Substitutions in a nanobody directed against an archaeal AbiEii toxin

The target was the nucleotidyl transferase AbiEii toxin of an archaeal type IV toxin-antitoxin system.

Target sequence: MEREELLAEKVRAVLTRNRARDVYDLWFLLKKGTKFDFDLVNEKLKYYTRVFEKEVFMERIKRTGEYWESELKPLVIGRLPRFELVYNDVKAVLKDLI

Starting nanobody, numbered sequentially along the chain: QVQLQESGGGLVQAGGSLRLSCAASGSLSSINTMGWYRQAPGKEREFVAAITSGGKINYADSVKGRFTISRDNAKNTVYLQMNSLKPEDTAVYYCAVGDRLTVDERYWGQGTQVTVSS

All structures and binding outcomes described here were predicted from modeled complexes, and none was measured.

1. Carrying A96D and V103D in CDR3, the binder was predicted to bind far more weakly than the starting design. Its A96 had only grazed target T49, whereas V103 had rested against target T16 and R17. The candidate could not be placed reliably on the target. Burying a carboxylate is costly, which may have mattered at either formerly nonpolar position.

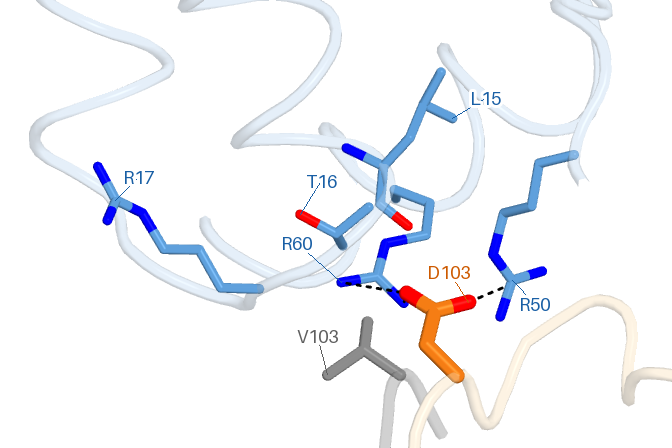
Binder V103D is shown with the old side chain in gray, the new one in orange, and target T16, R17, R50 and R60 in blue. Only one of the repeated predictions is pictured each time, with dashes for its possible hydrogen bonds; a bond that most other predictions lack is treated as absent in the text.

2. Modeled next were N58T in CDR2 and A96Q and R100N in CDR3, which appeared to impair binding severely. Binder N58 had hydrogen-bonded to the backbone of target N42, and binder R100 had formed a salt bridge with target E59. No dependable complex emerged. Losing either interaction, or crowding at position 96, could have been responsible.

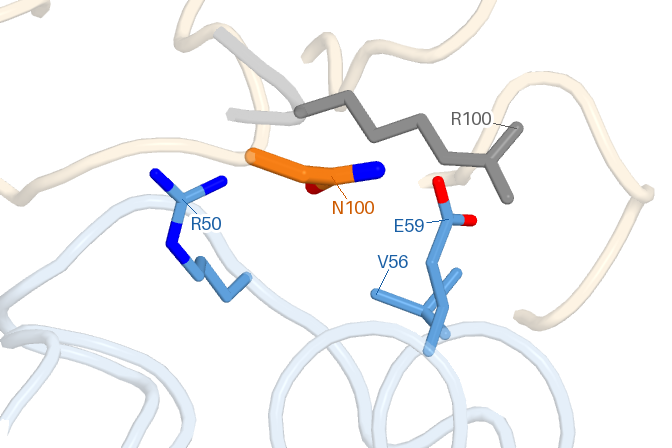
Binder R100N is overlaid on the earlier pose beside target R50, V56 and E59.

3. For I57T in CDR2 with A96L in CDR3, the prediction was greatly weakened binding relative to the starting design. The original residues had merely brushed target V51 and T49, respectively, and the candidate's position was uncertain. Such slight contacts did not explain the loss, although leucine may have disturbed the nanobody's own packing.

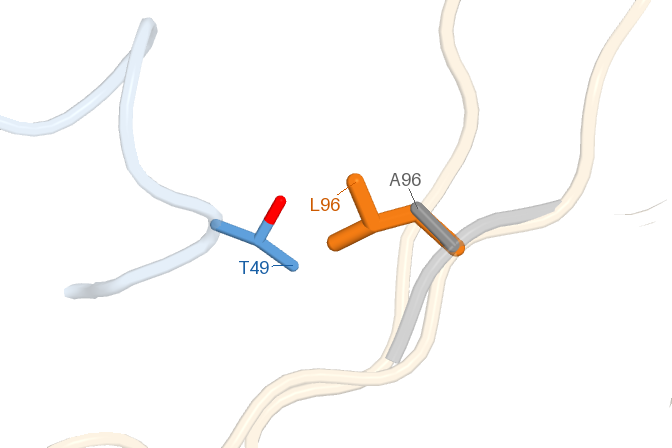
Binder A96L is overlaid on the earlier pose beside target T49.

4. With D99N and R106W in CDR3, the binder was greatly impaired in predicted binding. Its D99 had made a backbone hydrogen bond to target R50, while R106 had lain along target Y48 and T49, hydrogen-bonding to T49 and the Y47 backbone. No reliable arrangement was found. Asparagine retains the same backbone groups, so loss of the arginine seemed the likelier cause, though it was not isolated.

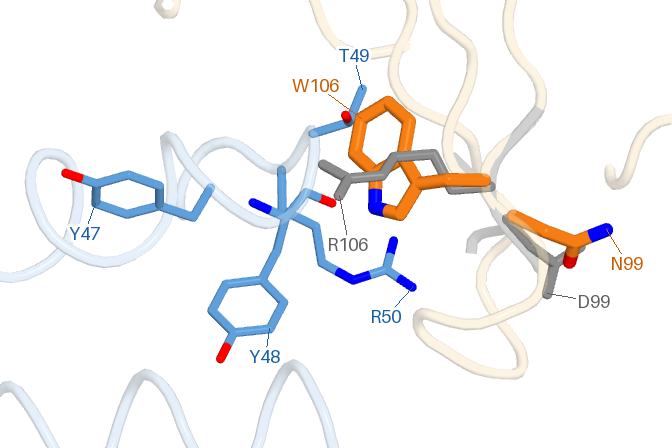
Binder R106W and D99N are overlaid on the earlier pose beside target Y47, Y48, T49 and R50.

5. This candidate combined A50F, T52R and N58E in CDR2, and in the model they appeared to impair binding sharply. All three original residues had touched target V51, A50 only faintly, while T52 had hydrogen-bonded to target E53 and N58 to the target N42 backbone. The new contacts could not be assigned. The larger side chains may have crowded this surface, and a charged glutamate cannot donate a hydrogen bond as asparagine can.

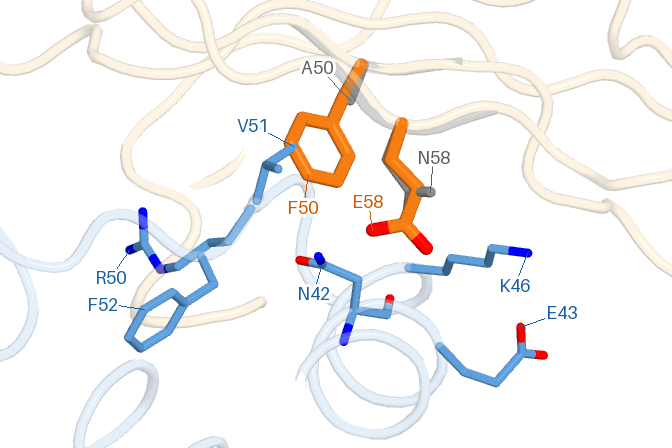
Binder N58E and A50F are overlaid on the earlier pose near target N42, E43, K46 and V51.

6. For N32R in CDR1 with A50W and T52H in CDR2, computed binding was much weaker than at the start. Binder N32 and T52 had both hydrogen-bonded to target E53, and binder A50 had grazed target V51. The candidate had no well-defined placement. As in candidate 5, added bulk at positions 50 and 52 may have prevented a close approach.

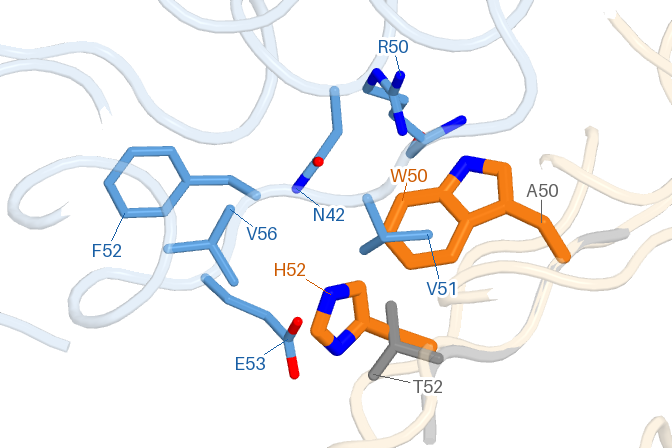
Binder A50W and T52H are overlaid on the earlier pose near target R50, V51, F52 and E53.

7. Carrying G98V alone in CDR3, the binder was greatly improved in predicted binding and became the best design so far. Glycine had scarcely reached target T49, whereas valine packed against it. The gain came even though binder D99 lost its backbone hydrogen bond to target R50 and binder R106 lost its packing with target T49. Valine probably filled a gap, and its branched side chain may also have stiffened the loop.

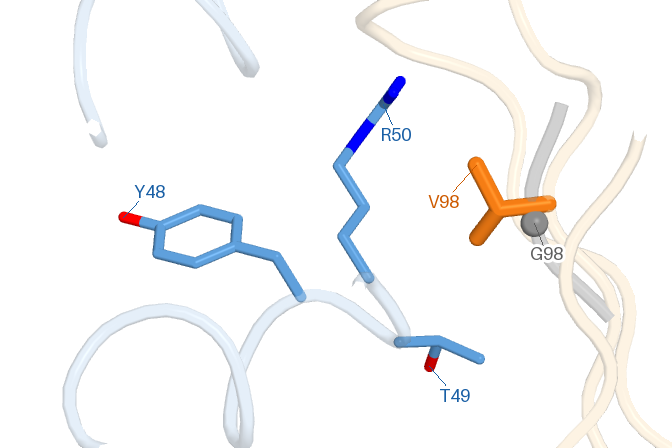
Binder G98V is shown with target Y48, T49 and R50.

8. Modeled on the G98V design were K56W in CDR2 and A96V in CDR3, and they appeared to weaken binding greatly. Binder K56 had lain against target V51 and E53, a setting suited to its aliphatic stem and positive tip. No trustworthy complex was obtained. Tryptophan may have fitted poorly there, or position 96, beside target T49, may have lacked room even for valine.

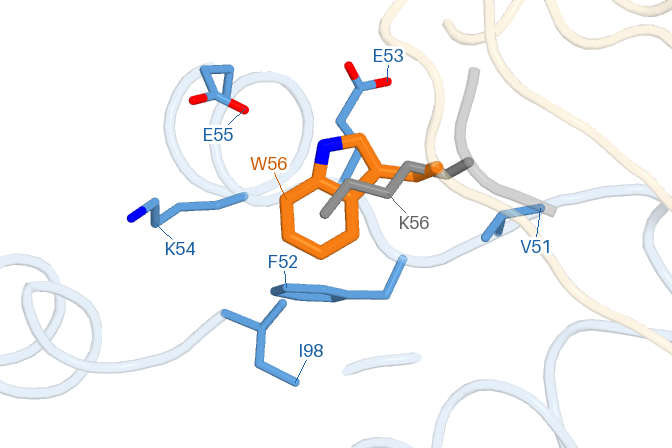
Binder K56W is shown with target V51, F52, E53 and E55.

9. For T33E in CDR1 with L101A and R106K in CDR3, predicted binding fell far below that of the best design so far. Binder T33 had packed against target T49 and R50, and binder L101 against target R63. The candidate's orientation was unresolved. Lysine kept the charge at position 106 but may not have reproduced arginine's hydrogen bonds to target Y47 and T49, and the other substitutions could have cost packing.

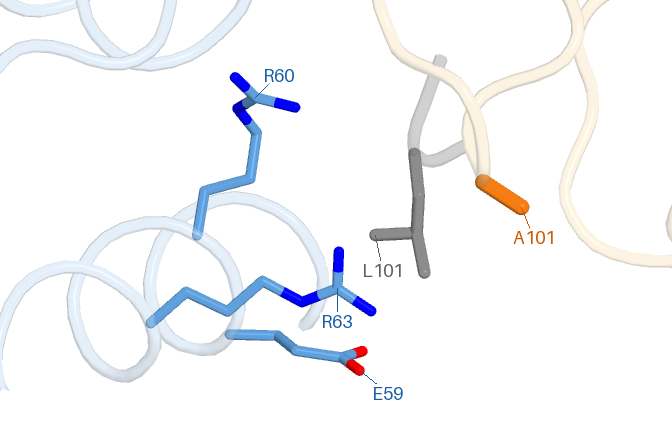
Binder L101A is overlaid on the earlier pose beside target E59, R60 and R63.

10. With V98A and R106Q in CDR3, the binder was expected to bind much more weakly than the best design so far. Its A98 still met target T49, and its D99 regained the backbone hydrogen bond to target R50. Binder Q106 packed against target Y48 and T49 and hydrogen-bonded to T49, but lacked the bond to the Y47 backbone. That missing bond, the lost charge or the smaller side chain at 98 could each have contributed.

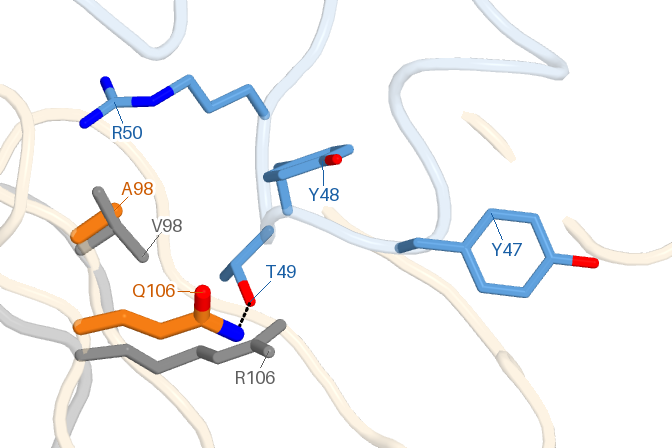
Binder R106Q and V98A are shown with target Y47, Y48, T49 and R50.

11. The substitution modeled here was G54R in CDR2, and it appeared to leave binding essentially unaffected. Where glycine had only skimmed target E53, arginine lay against it and formed a salt bridge with target E55. Binder V98 and V103 gained packing with target R50 and N18, respectively, while binder N58 lost its packing with target V51. Salt bridges exposed to water often yield little net benefit, as may have happened here. The candidate was not carried forward.

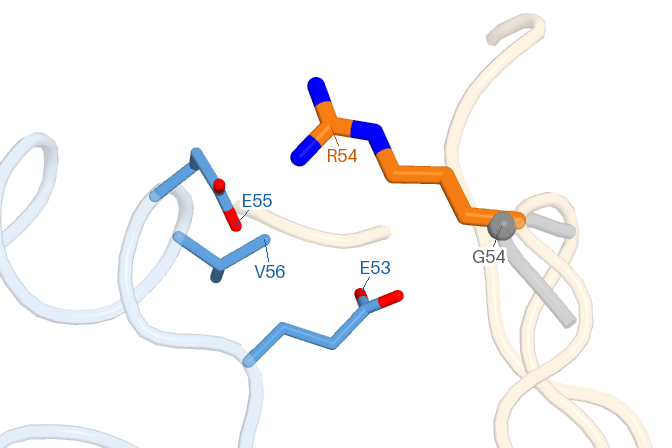
Binder G54R is shown with target E53, E55 and V56.

12. For A50E in CDR2 with R106M in CDR3, the prediction was a large loss of binding, and no credible complex was formed. Methionine has no side-chain donor to replace arginine's hydrogen bonds to target Y47 and T49. Glutamate would also have brought bulk and charge next to the nonpolar target V51, which alanine had lightly touched. Either change could have accounted for the result.

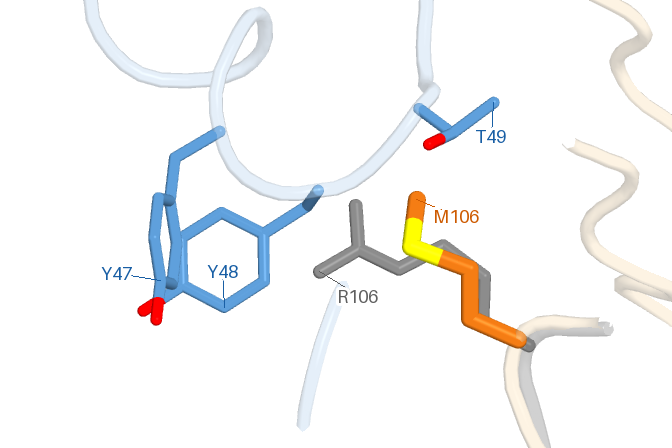
Binder R106M is overlaid on the earlier pose beside target Y47, Y48 and T49.

13. Carrying V98T, R100F and R106Q in CDR3, the binder was severely impaired in computed binding. Its R100 had contacted target V56, paired with target E59 and made a backbone hydrogen bond to target R50. The new interface could not be defined. Glutamine at 106 was shared with candidate 10, but a polar threonine against target T49 or the phenylalanine at 100 may also have been unfavorable.

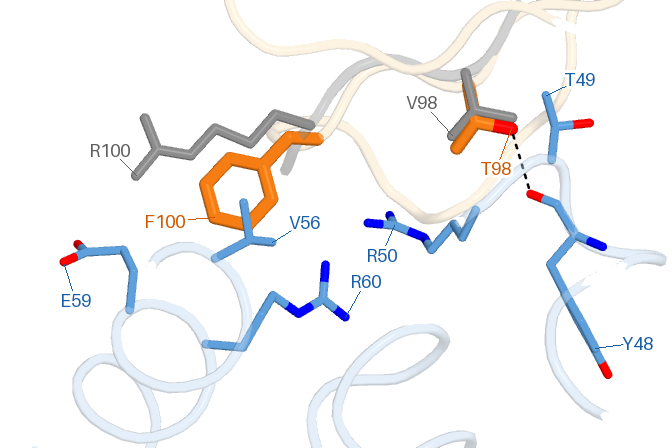
Binder R100F and V98T are shown with target T49, R50, V56 and E59.

14. Modeled together, I31V in CDR1 and R100D and T102R in CDR3 appeared to enhance binding, and all three were retained. Position 100 exchanged a salt bridge with target E59 for one with target R50, although the aspartate lay near the similarly charged target E53. Binder residues 100 and 102 kept their backbone hydrogen bonds to target R50, binder L101 gained one to target R63, and binder V31 just reached target V56. The new pairing may have outweighed the repulsion, but no single substitution could be credited.

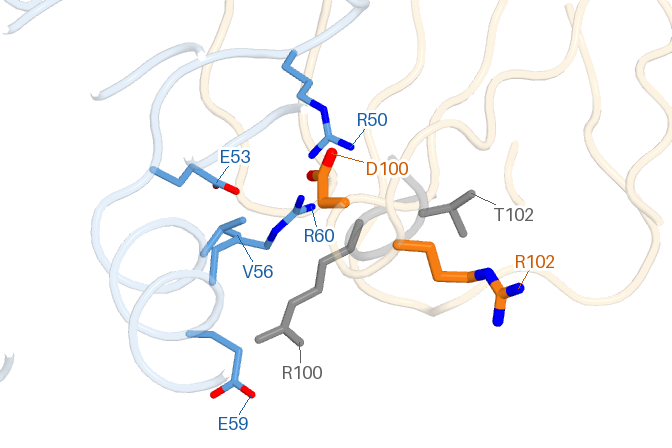
Binder R100D and T102R are shown with target R50, E53, V56 and E59.

15. For G54N and N58G in CDR2 with R106P in CDR3, predicted binding was far weaker than for candidate 14. Binder N54 gained a hydrogen bond and packing with target E53. However, G58 lost the bond to the target N42 backbone and most contact with V51, while P106 lost the bonds to target Y47 and T49. The added contact apparently could not offset these losses.

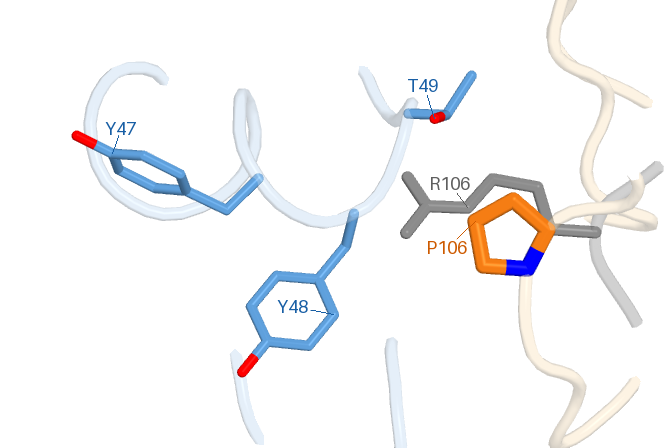
Binder R106P is shown with target Y47, Y48 and T49.

16. With I57W in CDR2 and L101E in CDR3, the binder was about unchanged in predicted binding, and neither substitution was kept. Tryptophan, like isoleucine, hardly met target V51. Binder E101 lost leucine's packing with target E59 but preserved the backbone hydrogen bond to target R63, while binder D100 lost its backbone bond to target R50. Position 101 may have tolerated the change because its hydrogen bond did not involve the side chain.

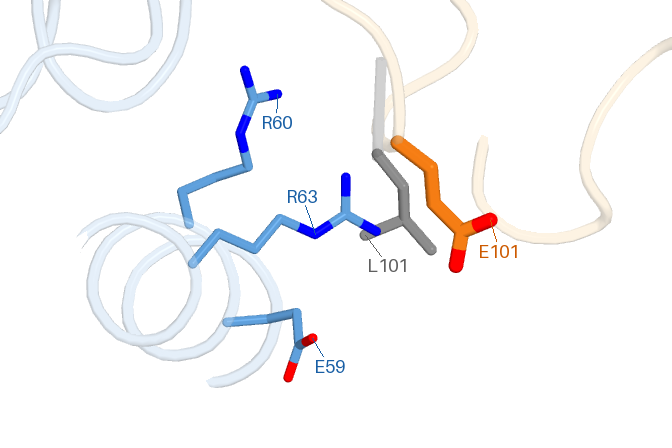
Binder L101E is shown with target E59, R60 and R63.

17. The pair modeled in this case was M34Y in CDR1 and G54R in CDR2, which appeared to enhance binding and gave a new best design so far. Binder R54 packed against target E53, this time without the E55 salt bridge, and Y34 touched target T49 as faintly as methionine had. Binder K56 gained a hydrogen bond to the target F52 backbone, and binder L101 gained packing with target R63. G54R alone had been neutral in an earlier background, so the benefit may have come from an indirect effect of tyrosine or from the combination.

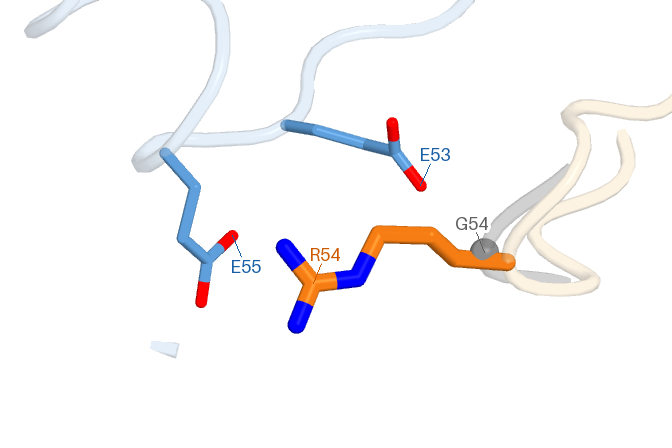
Binder G54R is shown with target E53 and E55.

18. For V103P in CDR3, computed binding was about the same as for candidate 17, and the substitution was not adopted. Proline preserved valine's contacts with target T16, R17 and N18 and added one with R60, while binder K56 lost its bond to the target F52 backbone. Either compact nonpolar residue seemed to suit this site.

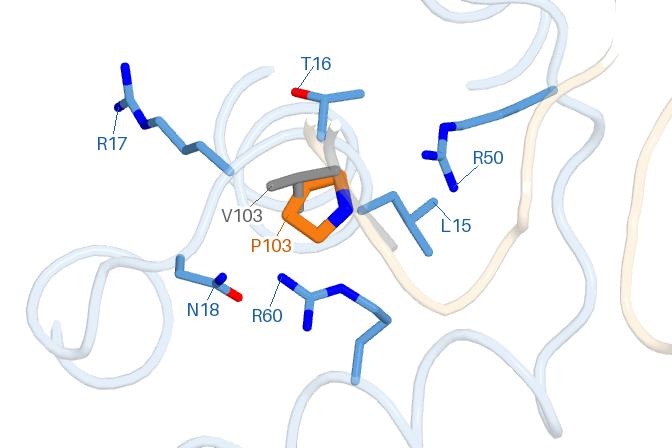
Binder V103P is shown with target T16, R17, N18 and R60.

The best design overall was candidate 17, which carried I31V, M34Y, G54R, G98V, R100D and T102R. It was predicted to bind far better than the starting nanobody, and its interface was modeled with confidence.

Final sequence: QVQLQESGGGLVQAGGSLRLSCAASGSLSSVNTYGWYRQAPGKEREFVAAITSRGKINYADSVKGRFTISRDNAKNTVYLQMNSLKPEDTAVYYCAVVDDLRVDERYWGQGTQVTVSS

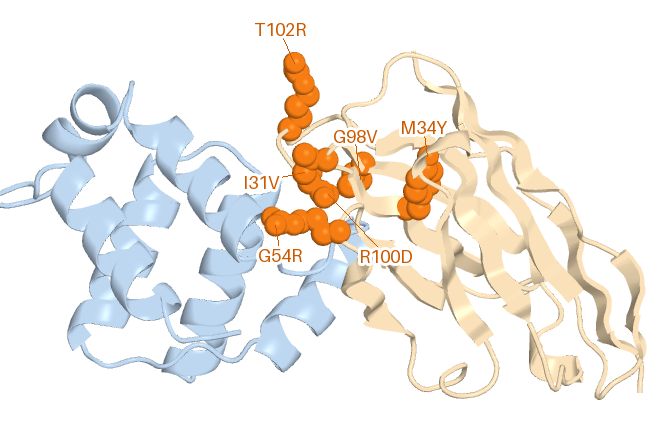
The final complex is shown with the target in pale blue, the binder in pale orange and the side chains that differ from the start as orange spheres.

The predictions favored a binder that covered target residues K46 to E53 with close packing and hydrogen bonds, several of them to the backbone. The clearest preference was for valine over glycine at binder position 98, against target T49 and R50, the only gain traced to a single substitution. Arginine was favored at 106, where it bonded to target Y47 and T49. Binder T33 and framework F47 supplied packing, and framework Y37 bonded to target K46 and T49, although neither framework residue was varied. In CDR2, the favored set was a small hydrogen-bonding T52, an amide at N58 reaching the target N42 backbone, and long basic side chains at 54 and 56 beside target E53.

In CDR3, the models favored backbone hydrogen bonds from binder positions 100 to 102 to target R50 and R63, with valine or proline at 103 against target T16 to N18. Binder D100 and R102 belonged to the best combination, but the D100 salt bridge was absent from the final model and may not have been essential. The predictions argued against enlarging binder A50 or A96 and against replacing T52, N58 or R106. Every candidate that did so was predicted to bind far more weakly, although each carried more than one substitution, so the individual effects remained inferences.